The target is a YqcC family protein from Shewanella.

Target sequence: MPYTSVLLLLNELEHALHRAGLWHSVAPKPQALASTAPFCCDTMSFDAWLQFIFLPRFTALLESGQPLPAMALAPMAEHVWGQQVEFAELISVITRLDDAVNAA

Starting binder sequence: SAEEFDVDFKKNSSGSISLKLTSDEYIVDLVLGDEEIEVKAGGDSVKVDEKNPDIDVIKLSDDKLKKILKSIALNYLNNVVYGLN

Backbone model:
Amino acid sequence: MPYTSVLLLLNELEHALHRAGLWHSVAPKPQALASTAPFCCDTMSFDAWLQFIFLPRFTALLESGQPLPAMALAPMAEHVWGQQVEFAELISVITRLDDAVNAA
Amino acid sequence: SAEEFDVDFKKNSSGSISLKLTSDEYIVDLVLGDEEIEVKAGGDSVKVDEKNPDIDVIKLSDDKLKKILKSIALNYLNNVVYGLN
Repeated sequence: MPYTSVLLLLNELEHALHRAGLWHSVAPKPQALASTAPFCCDTMSFDAWLQFIFLPRFTALLESGQPLPAMALAPMAEHVWGQQVEFAELISVITRLDDAVNAA
Repeated sequence: SAEEFDVDFKKNSSGSISLKLTSDEYIVDLVLGDEEIEVKAGGDSVKVDEKNPDIDVIKLSDDKLKKILKSIALNYLNNVVYGLN
């Protein structure tokens, strides 16, 4: 696996979402998942986007072995959660994920 | 923080998407097309795409706004190229 460190960070992101209490038990409706807005911002929260769009699709991209795109998720995480100390770990994981993806 | 700007979303009849970022200090308009983004701020306009992804050419003094614009632009372009909406 050419992207082992990134894959480990994706796993850590999933765990951080659970620890933050942001893991959803019910998936968005198919129409919400078909949004073309950035981060599906018209149909779901950023944490739902991470869980239902980003994690599964980026994991598949990693497993395909294709070159990784440039990524900047941390600014959005800081916008959404930056004032709330309980999400500092989650923001840290996302920042490290951005750095790892962009360095790959 | 959330109090730095508001984001308003609109799907245009052409199929493009318009976003407006508004704060006390600035208004930034984005028009999200098929494979490019037009960014308008302070009378300036620039197009960003996969070959020219540098949002930093927009002359804004607010570094947080620039980072958010880059985040939005990359997410949208990555959806077009990789299905990472």

All structures and binding outcomes here are computed predictions, not measurements.

## Mutant 1

The starting binder is the first reference. What would you expect from changing its V to I at position 39 and Y to F at position 82? V39, on a strand, has no steady target contact, while Y82, on the helix, packs against target P69.

Result: Expect stronger binding, probably. F82 still meets P69 and I39 stays off the target, so the contacts do not explain the gain. Both mutations carry forward in the new reference.

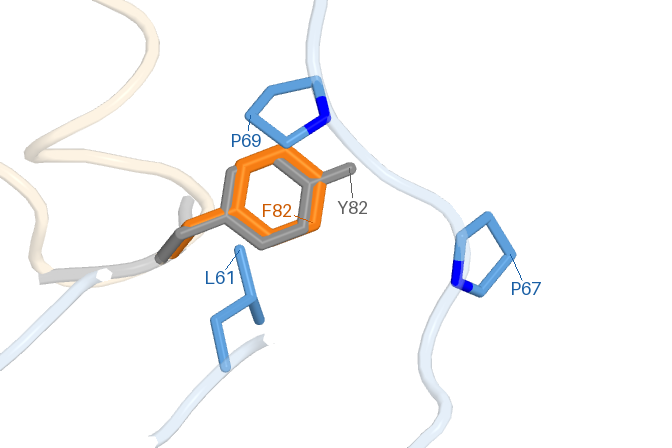
Y to F at position 82 near target L61, P67 and P69, with the old side chain gray, the new one orange and target residues blue. Only one of the repeated predictions is pictured each time, with dashes for its possible hydrogen bonds; only those that persist from model to model count as bonds in the text.

## Mutant 2

Is it favourable to change K to E at position 67, I to Y at 72, L to K at 74 and F to W at 82? These helix residues touch target P75, P38, A70 with M71, and P69, respectively.

Result: Strongly unfavourable in the prediction, with no reliable bound structure. Larger rings and altered charges may disrupt a mostly nonpolar contact face, but no single mutation can be blamed.

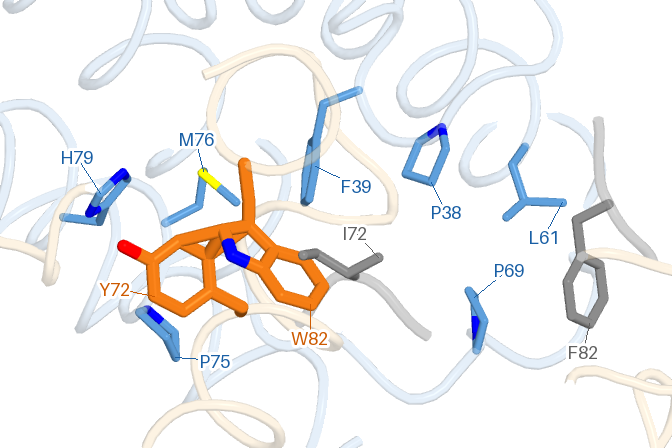
The mutations at 72 and 82, overlaid on the reference pose near target P38, F39 and P69.

## Mutant 3

Does it damage the interface to change K to V at position 67, S to D at 71, G to S at 83 and N to D at 85? K67 touches target P75, and S71 hydrogen-bonds to the backbone of target A72. In the tail, G83 bonds to target R57, and N85 to target S35 and W49.

Result: Yes, predicted binding suffers badly, and no dependable pose emerges. Aspartate cannot donate a hydrogen bond as serine and asparagine do, which may contribute.

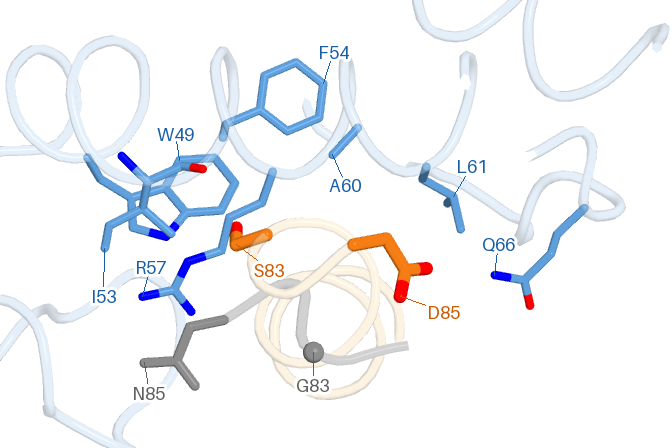
The mutations at 83 and 85, overlaid on the reference pose near target W49 and R57.

## Mutant 4

What would you expect from N to D at position 52, P to F at 53, I to L at 58 and N to S at 75? The first three are loop residues without steady target contacts. N75, on the helix, packs against target P38 and F39 and bonds to the F39 backbone.

Result: Expect much stronger binding, probably. F53 packs against target P38, F39, C41 and M76, and its backbone bonds to target H79. D52 touches target C41, S75 keeps the old contacts, and L58 makes none. The pose shifts: binder S1 and A2 reach the target's C-terminal end, while binder F5 leaves target H79 and binder F9 leaves target A37 and D42.

Covering a hydrophobic patch with the loop plausibly helps, though no mutation is isolated. All four carry forward in the new reference.

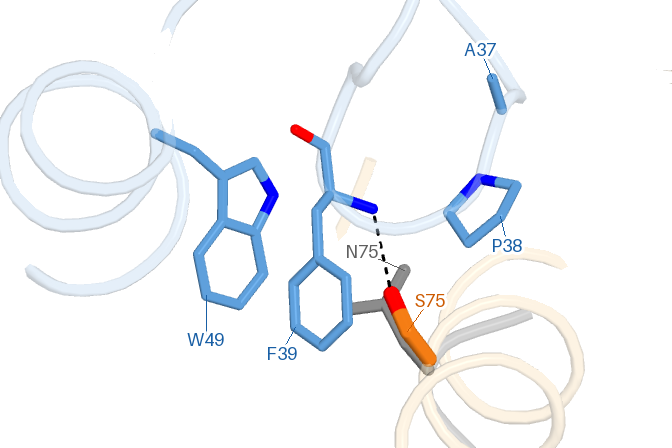
N to S at position 75 near target A37, P38, F39 and W49.

## Mutant 5

Is it favourable to change E to R at position 50, D to L at 52, S to N at 75 and F to Y at 82? E50 is off the interface, D52 touches target C41, S75 meets target P38 and F39, and F82 meets target P69.

Result: Neither favourable nor unfavourable; the prediction looks neutral. L52 adds target D42, Y82 adds target L61, and N75 keeps the same contacts. Serine at 75 therefore seems dispensable. The reference stays.

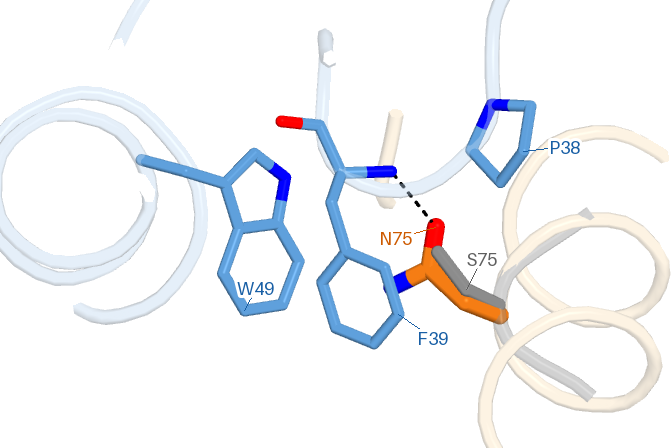
S to N at position 75 near target P38, F39 and W49.

## Mutant 6

Does it damage the interface to change F to L at position 5, I to D at 55, F to W at 82 and N to D at 85? F5 packs against target A70, I55 grazes target H79, F82 meets target P69, and the N85 backbone bonds to target R57.

Result: Yes, predicted binding suffers. W82 adds target L61 and D85 keeps its bond, but L5 only brushes A70 and D55 loses contact. Binder F53 also leaves target F39, so a charge at 55 may unsettle the loop.

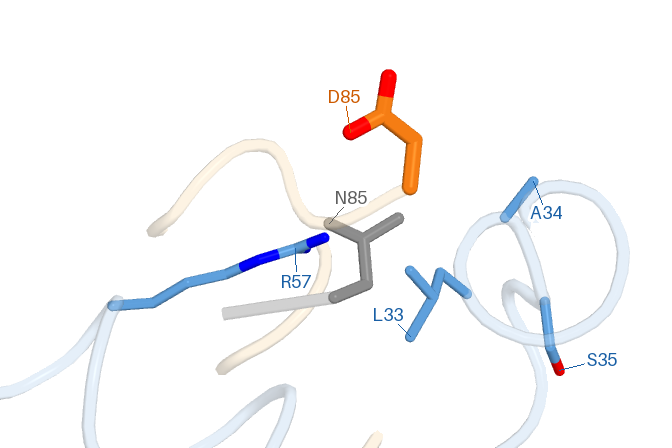
N to D at position 85 near target S35 and R57, with the reference overlaid on the new pose.

## Mutant 7

What would you expect from F to R at position 53 and F to V at 82? F53 covers target P38, F39, C41 and M76, and F82 rests on target P69.

Result: Expect weaker binding, likely. R53 makes no steady contact, and V82 trades P69 for target L61. Losing hydrophobic packing at two separate sites is a plausible cause.

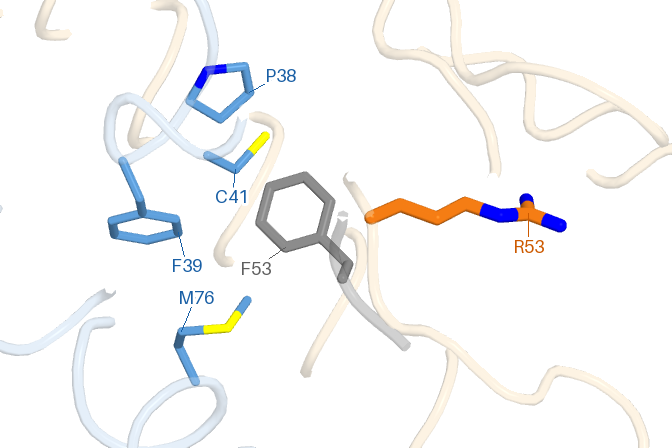
F to R at position 53 near target P38, F39, C41 and M76.

## Mutant 8

Is it favourable to change F to L at position 53 and I to L at 68? F53 lies on the patch around target C41, and I68, on the helix, touches target H79.

Result: It looks neutral in the model, and the reference stays. L53 keeps only C41 and its backbone bond to H79, while L68 adds target M76. Position 53 apparently does not require a ring.

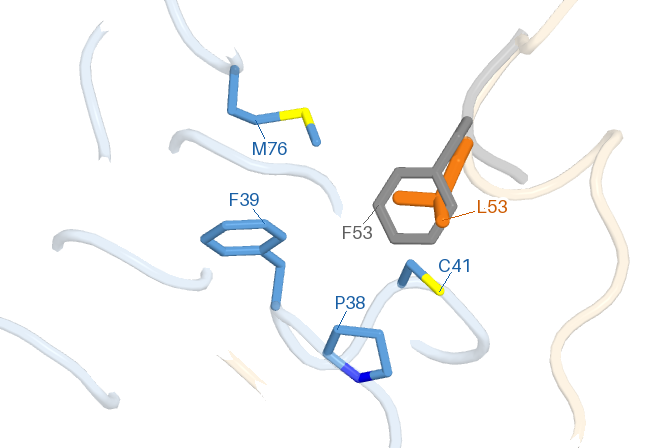
F to L at position 53 near target P38, F39, C41 and M76.

## Mutant 9

Does it damage the interface to change V to E at position 48, S to P at 71, L to N at 84 and N to V at 85? V48, on a strand, touches target A37 and C41, and S71 bonds to target A72. L84 packs against target R57 and F58, and N85 bonds to R57.

Result: Yes, predicted binding falls sharply, leaving no trustworthy pose. Proline may distort the helix, and two hydrophobic contact residues become polar.

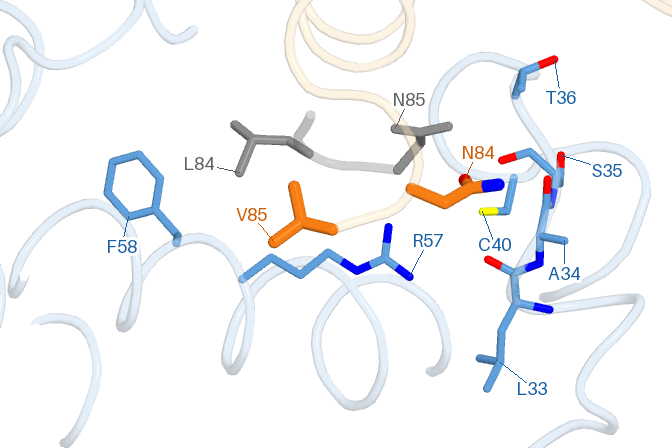
The mutations at 84 and 85, overlaid on the reference pose near target S35, R57 and F58.

## Mutant 10

What would you expect from E to P at position 3, F to Y at 53, I to K at 72 and L to N at 84? E3 grazes target A70, F53 covers the target C41 patch, I72 touches target P38 and M76, and L84 meets target R57 and F58.

Result: Expect much weaker binding, likely. P3 packs against target P69 and A70, but Y53 and N84 make no steady contact, and K72 keeps only P38. Polar groups at several hydrophobic sites probably cost more than P3 adds.

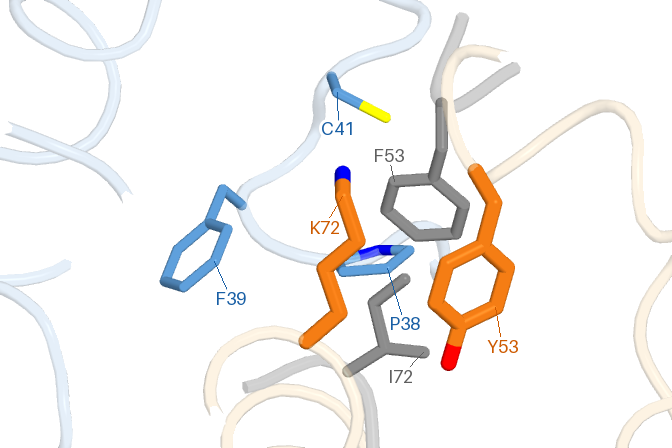
The mutations at 53 and 72 near target P38, F39 and C41, with the reference overlaid on the new pose.

## Mutant 11

Is it favourable to change I to K at position 39, I to K at 55, S to I at 71 and L to W at 74? In the reference, these touch target P38, H79 (lightly), A72 and A70, respectively.

Result: Strongly unfavourable in the prediction, with no convincing complex. Like the other replacements at 71, isoleucine removes a small hydrogen-bond donor, though the lysines or bulky tryptophan could also be responsible.

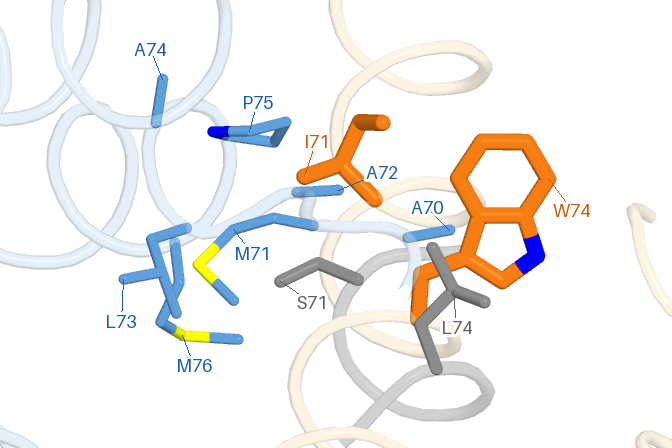
The mutations at 71 and 74, overlaid on the reference pose near target A70, M71, A72 and P75.

## Mutant 12

Does it damage the interface to change D to R at position 54 and S to M at 75? The D54 backbone bonds to target H79, and S75 bonds to the backbone of target F39.

Result: No, predicted binding holds, and the reference stays. R54 keeps its bond, which needs no particular side chain. M75 loses its bond but packs against target P38, F39 and W49, perhaps compensating.

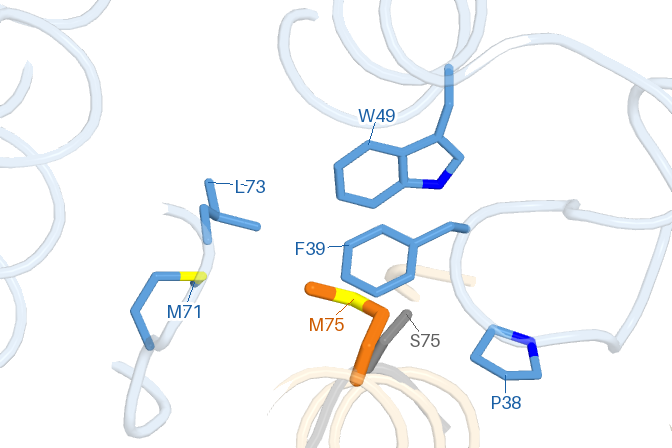
S to M at position 75 near target P38, F39 and W49.

## Mutant 13

What would you expect from D to N at position 52 and N to K at 78? D52 touches target C41. N78, on the helix, packs against target P69 and bonds to the backbone of target A70.

Result: Expect much weaker binding, likely, as no credible pose is found. Earlier designs dock with N52, so lysine is the likelier culprit, its charge perhaps ill-suited to this nonpolar stretch.

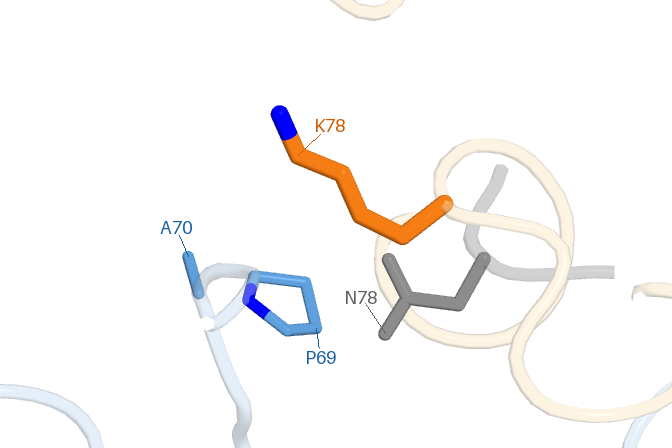
N to K at position 78 near target P69 and A70.

## Mutant 14

Is it favourable to change A to S at position 2, S to N at 75, N to Q at 79 and F to Y at 82? A2 touches target A70 and N102, S75 meets target P38 and F39, N79 bonds to the backbone of target T36 and A37, and F82 meets target P69.

Result: The prediction looks neutral, and the reference stays. S2 loses contact and Q79 only skims T36, while N75 keeps its contacts and Y82 adds target L61. The lost interactions seem nonessential.

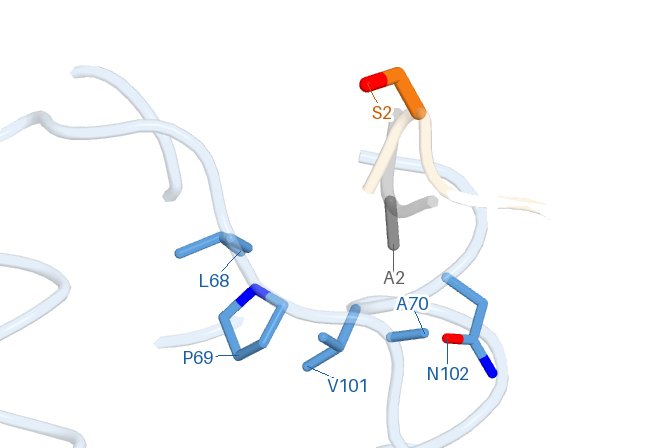
A to S at position 2 near target A70 and N102.

## Mutant 15

Does it damage the interface to change D to A at position 52 and F to Y at 53? Both touch target C41, and F53 also reaches target P38, F39 and M76.

Result: No, predicted binding holds, and the reference stays. A52 and Y53 both keep C41, and Y53 bonds to the P38 backbone. Since tyrosine can fit here, the other mutations probably drive the loss in mutant 10.

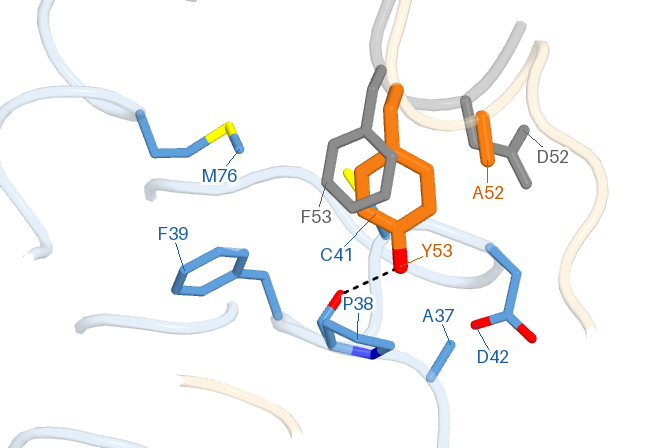
The mutations at 52 and 53 near target P38, F39, C41 and M76.

## Mutant 16

What would you expect from V to I at position 46 and N to M at 78? V46, on a strand, brushes target A37 and P38, while N78 touches target P69 and bonds to target A70.

Result: Expect roughly unchanged binding, so the reference stays. I46 packs against A37, and M78 swaps the bond for packing against target P69 and M71. Lysine's charge thus seems a better explanation for mutant 13 than the missing bond.

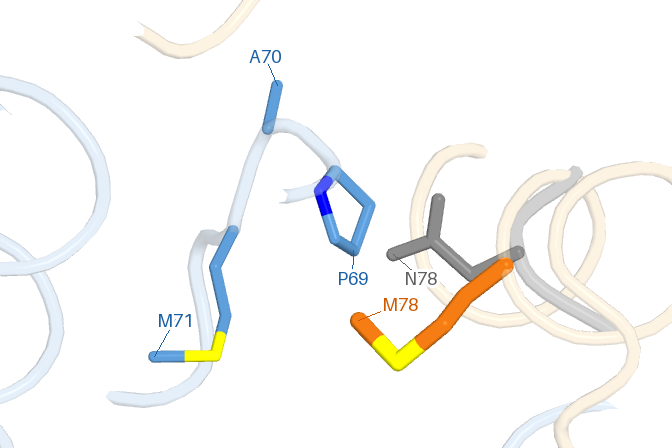
N to M at position 78 near target P69, A70 and M71.

## Mutant 17

Is it favourable to change V to A at position 46 and F to R at 53? V46 lightly touches target A37 and P38, and F53 covers the target C41 patch.

Result: Unfavourable in the prediction. A46 loses contact, while R53 bonds to the backbone of target F39 and M44 and packs against target C41, F46 and M76. Both arginine mutants fare worse, suggesting that burying this charge is costly, although neither isolates it.

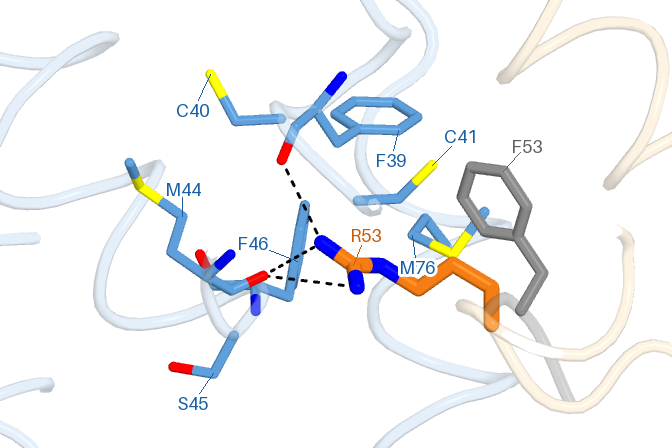
F to R at position 53 near target F39, C41, M44, F46 and M76.

## Mutant 18

Does it damage the interface to change S to D at position 1, I to M at 39, I to E at 55 and I to V at 72? S1 shares a backbone bond with target A104, I39 touches target P38, I55 grazes target H79, and I72 meets target P38 and M76.

Result: Yes, predicted binding suffers. D1 and M39 keep their contacts, but E55 loses H79 and V72 loses M76. Binder F53 also leaves target P38 and F39, so looser packing around the loop may be responsible.

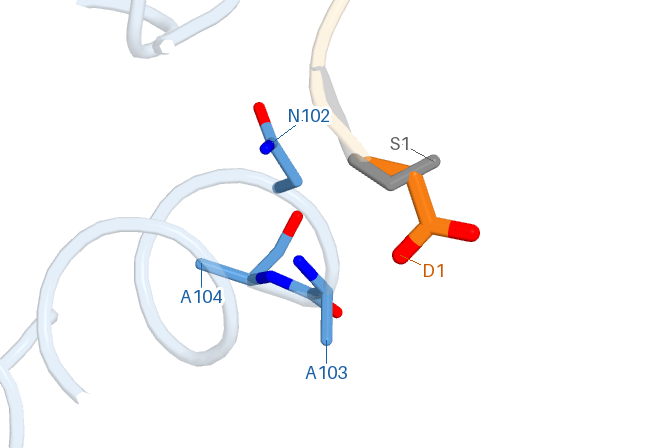
S to D at position 1 near target N102, A103 and A104.

## Mutant 19

What would you expect from A to P at position 2 and F to V at 53? A2 touches target A70 and N102, and F53 covers the target C41 patch.

Result: Expect roughly unchanged binding, so the reference stays. P2 adds target L68, P69 and V101, while V53 keeps only C41 and its backbone bond to target H79. The changes may offset each other, or both may matter little.

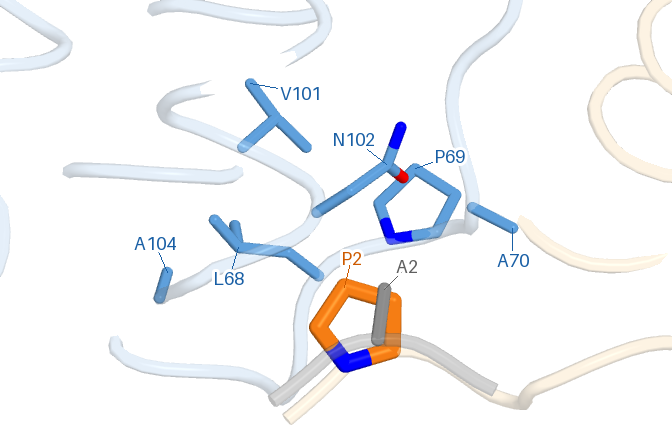
A to P at position 2 near target L68, P69, A70, V101 and N102.

## What the predictions favor

The best design is mutant 4, which includes the mutations of mutant 1. Its interface is confidently modelled, and its predicted binding is much stronger than the starting binder's.

Final sequence: SAEEFDVDFKKNSSGSISLKLTSDEYIVDLVLGDEEIEIKAGGDSVKVDEKDFDIDVLKLSDDKLKKILKSIALSYLNNVVFGLN

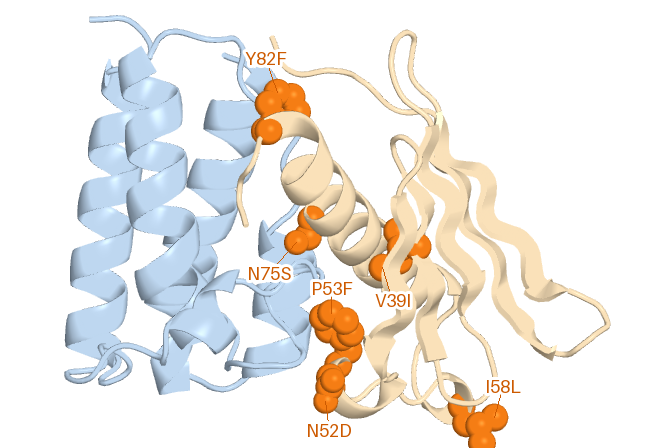
The final complex, with the target pale blue, the binder pale orange and side chains that differ from the start as orange spheres.

Because mutations always come in groups, these preferences are inferences. The predictions favor a binder helix running between target P38 and F39 and the target stretch from P69 to M76. It does best with a small hydrogen-bond donor at 71, isoleucine at 72, leucine at 74, and phenylalanine or tyrosine at 82. Position 75 accepts serine, asparagine or methionine, and 78 accepts asparagine or methionine.

Beside the helix, the predictions favor an uncharged, largely hydrophobic residue at binder position 53 against target C41, with phenylalanine, tyrosine, leucine and valine all workable. In the tail, they favor L84 against target R57 and F58. Binder positions 2, 52 and 54 look permissive.

The changes to avoid, judging by the predictions, are charges at binder positions 53, 55, 72, 74 and 78, tryptophan at 74 or 82, asparagine at 84, and the loss of S71.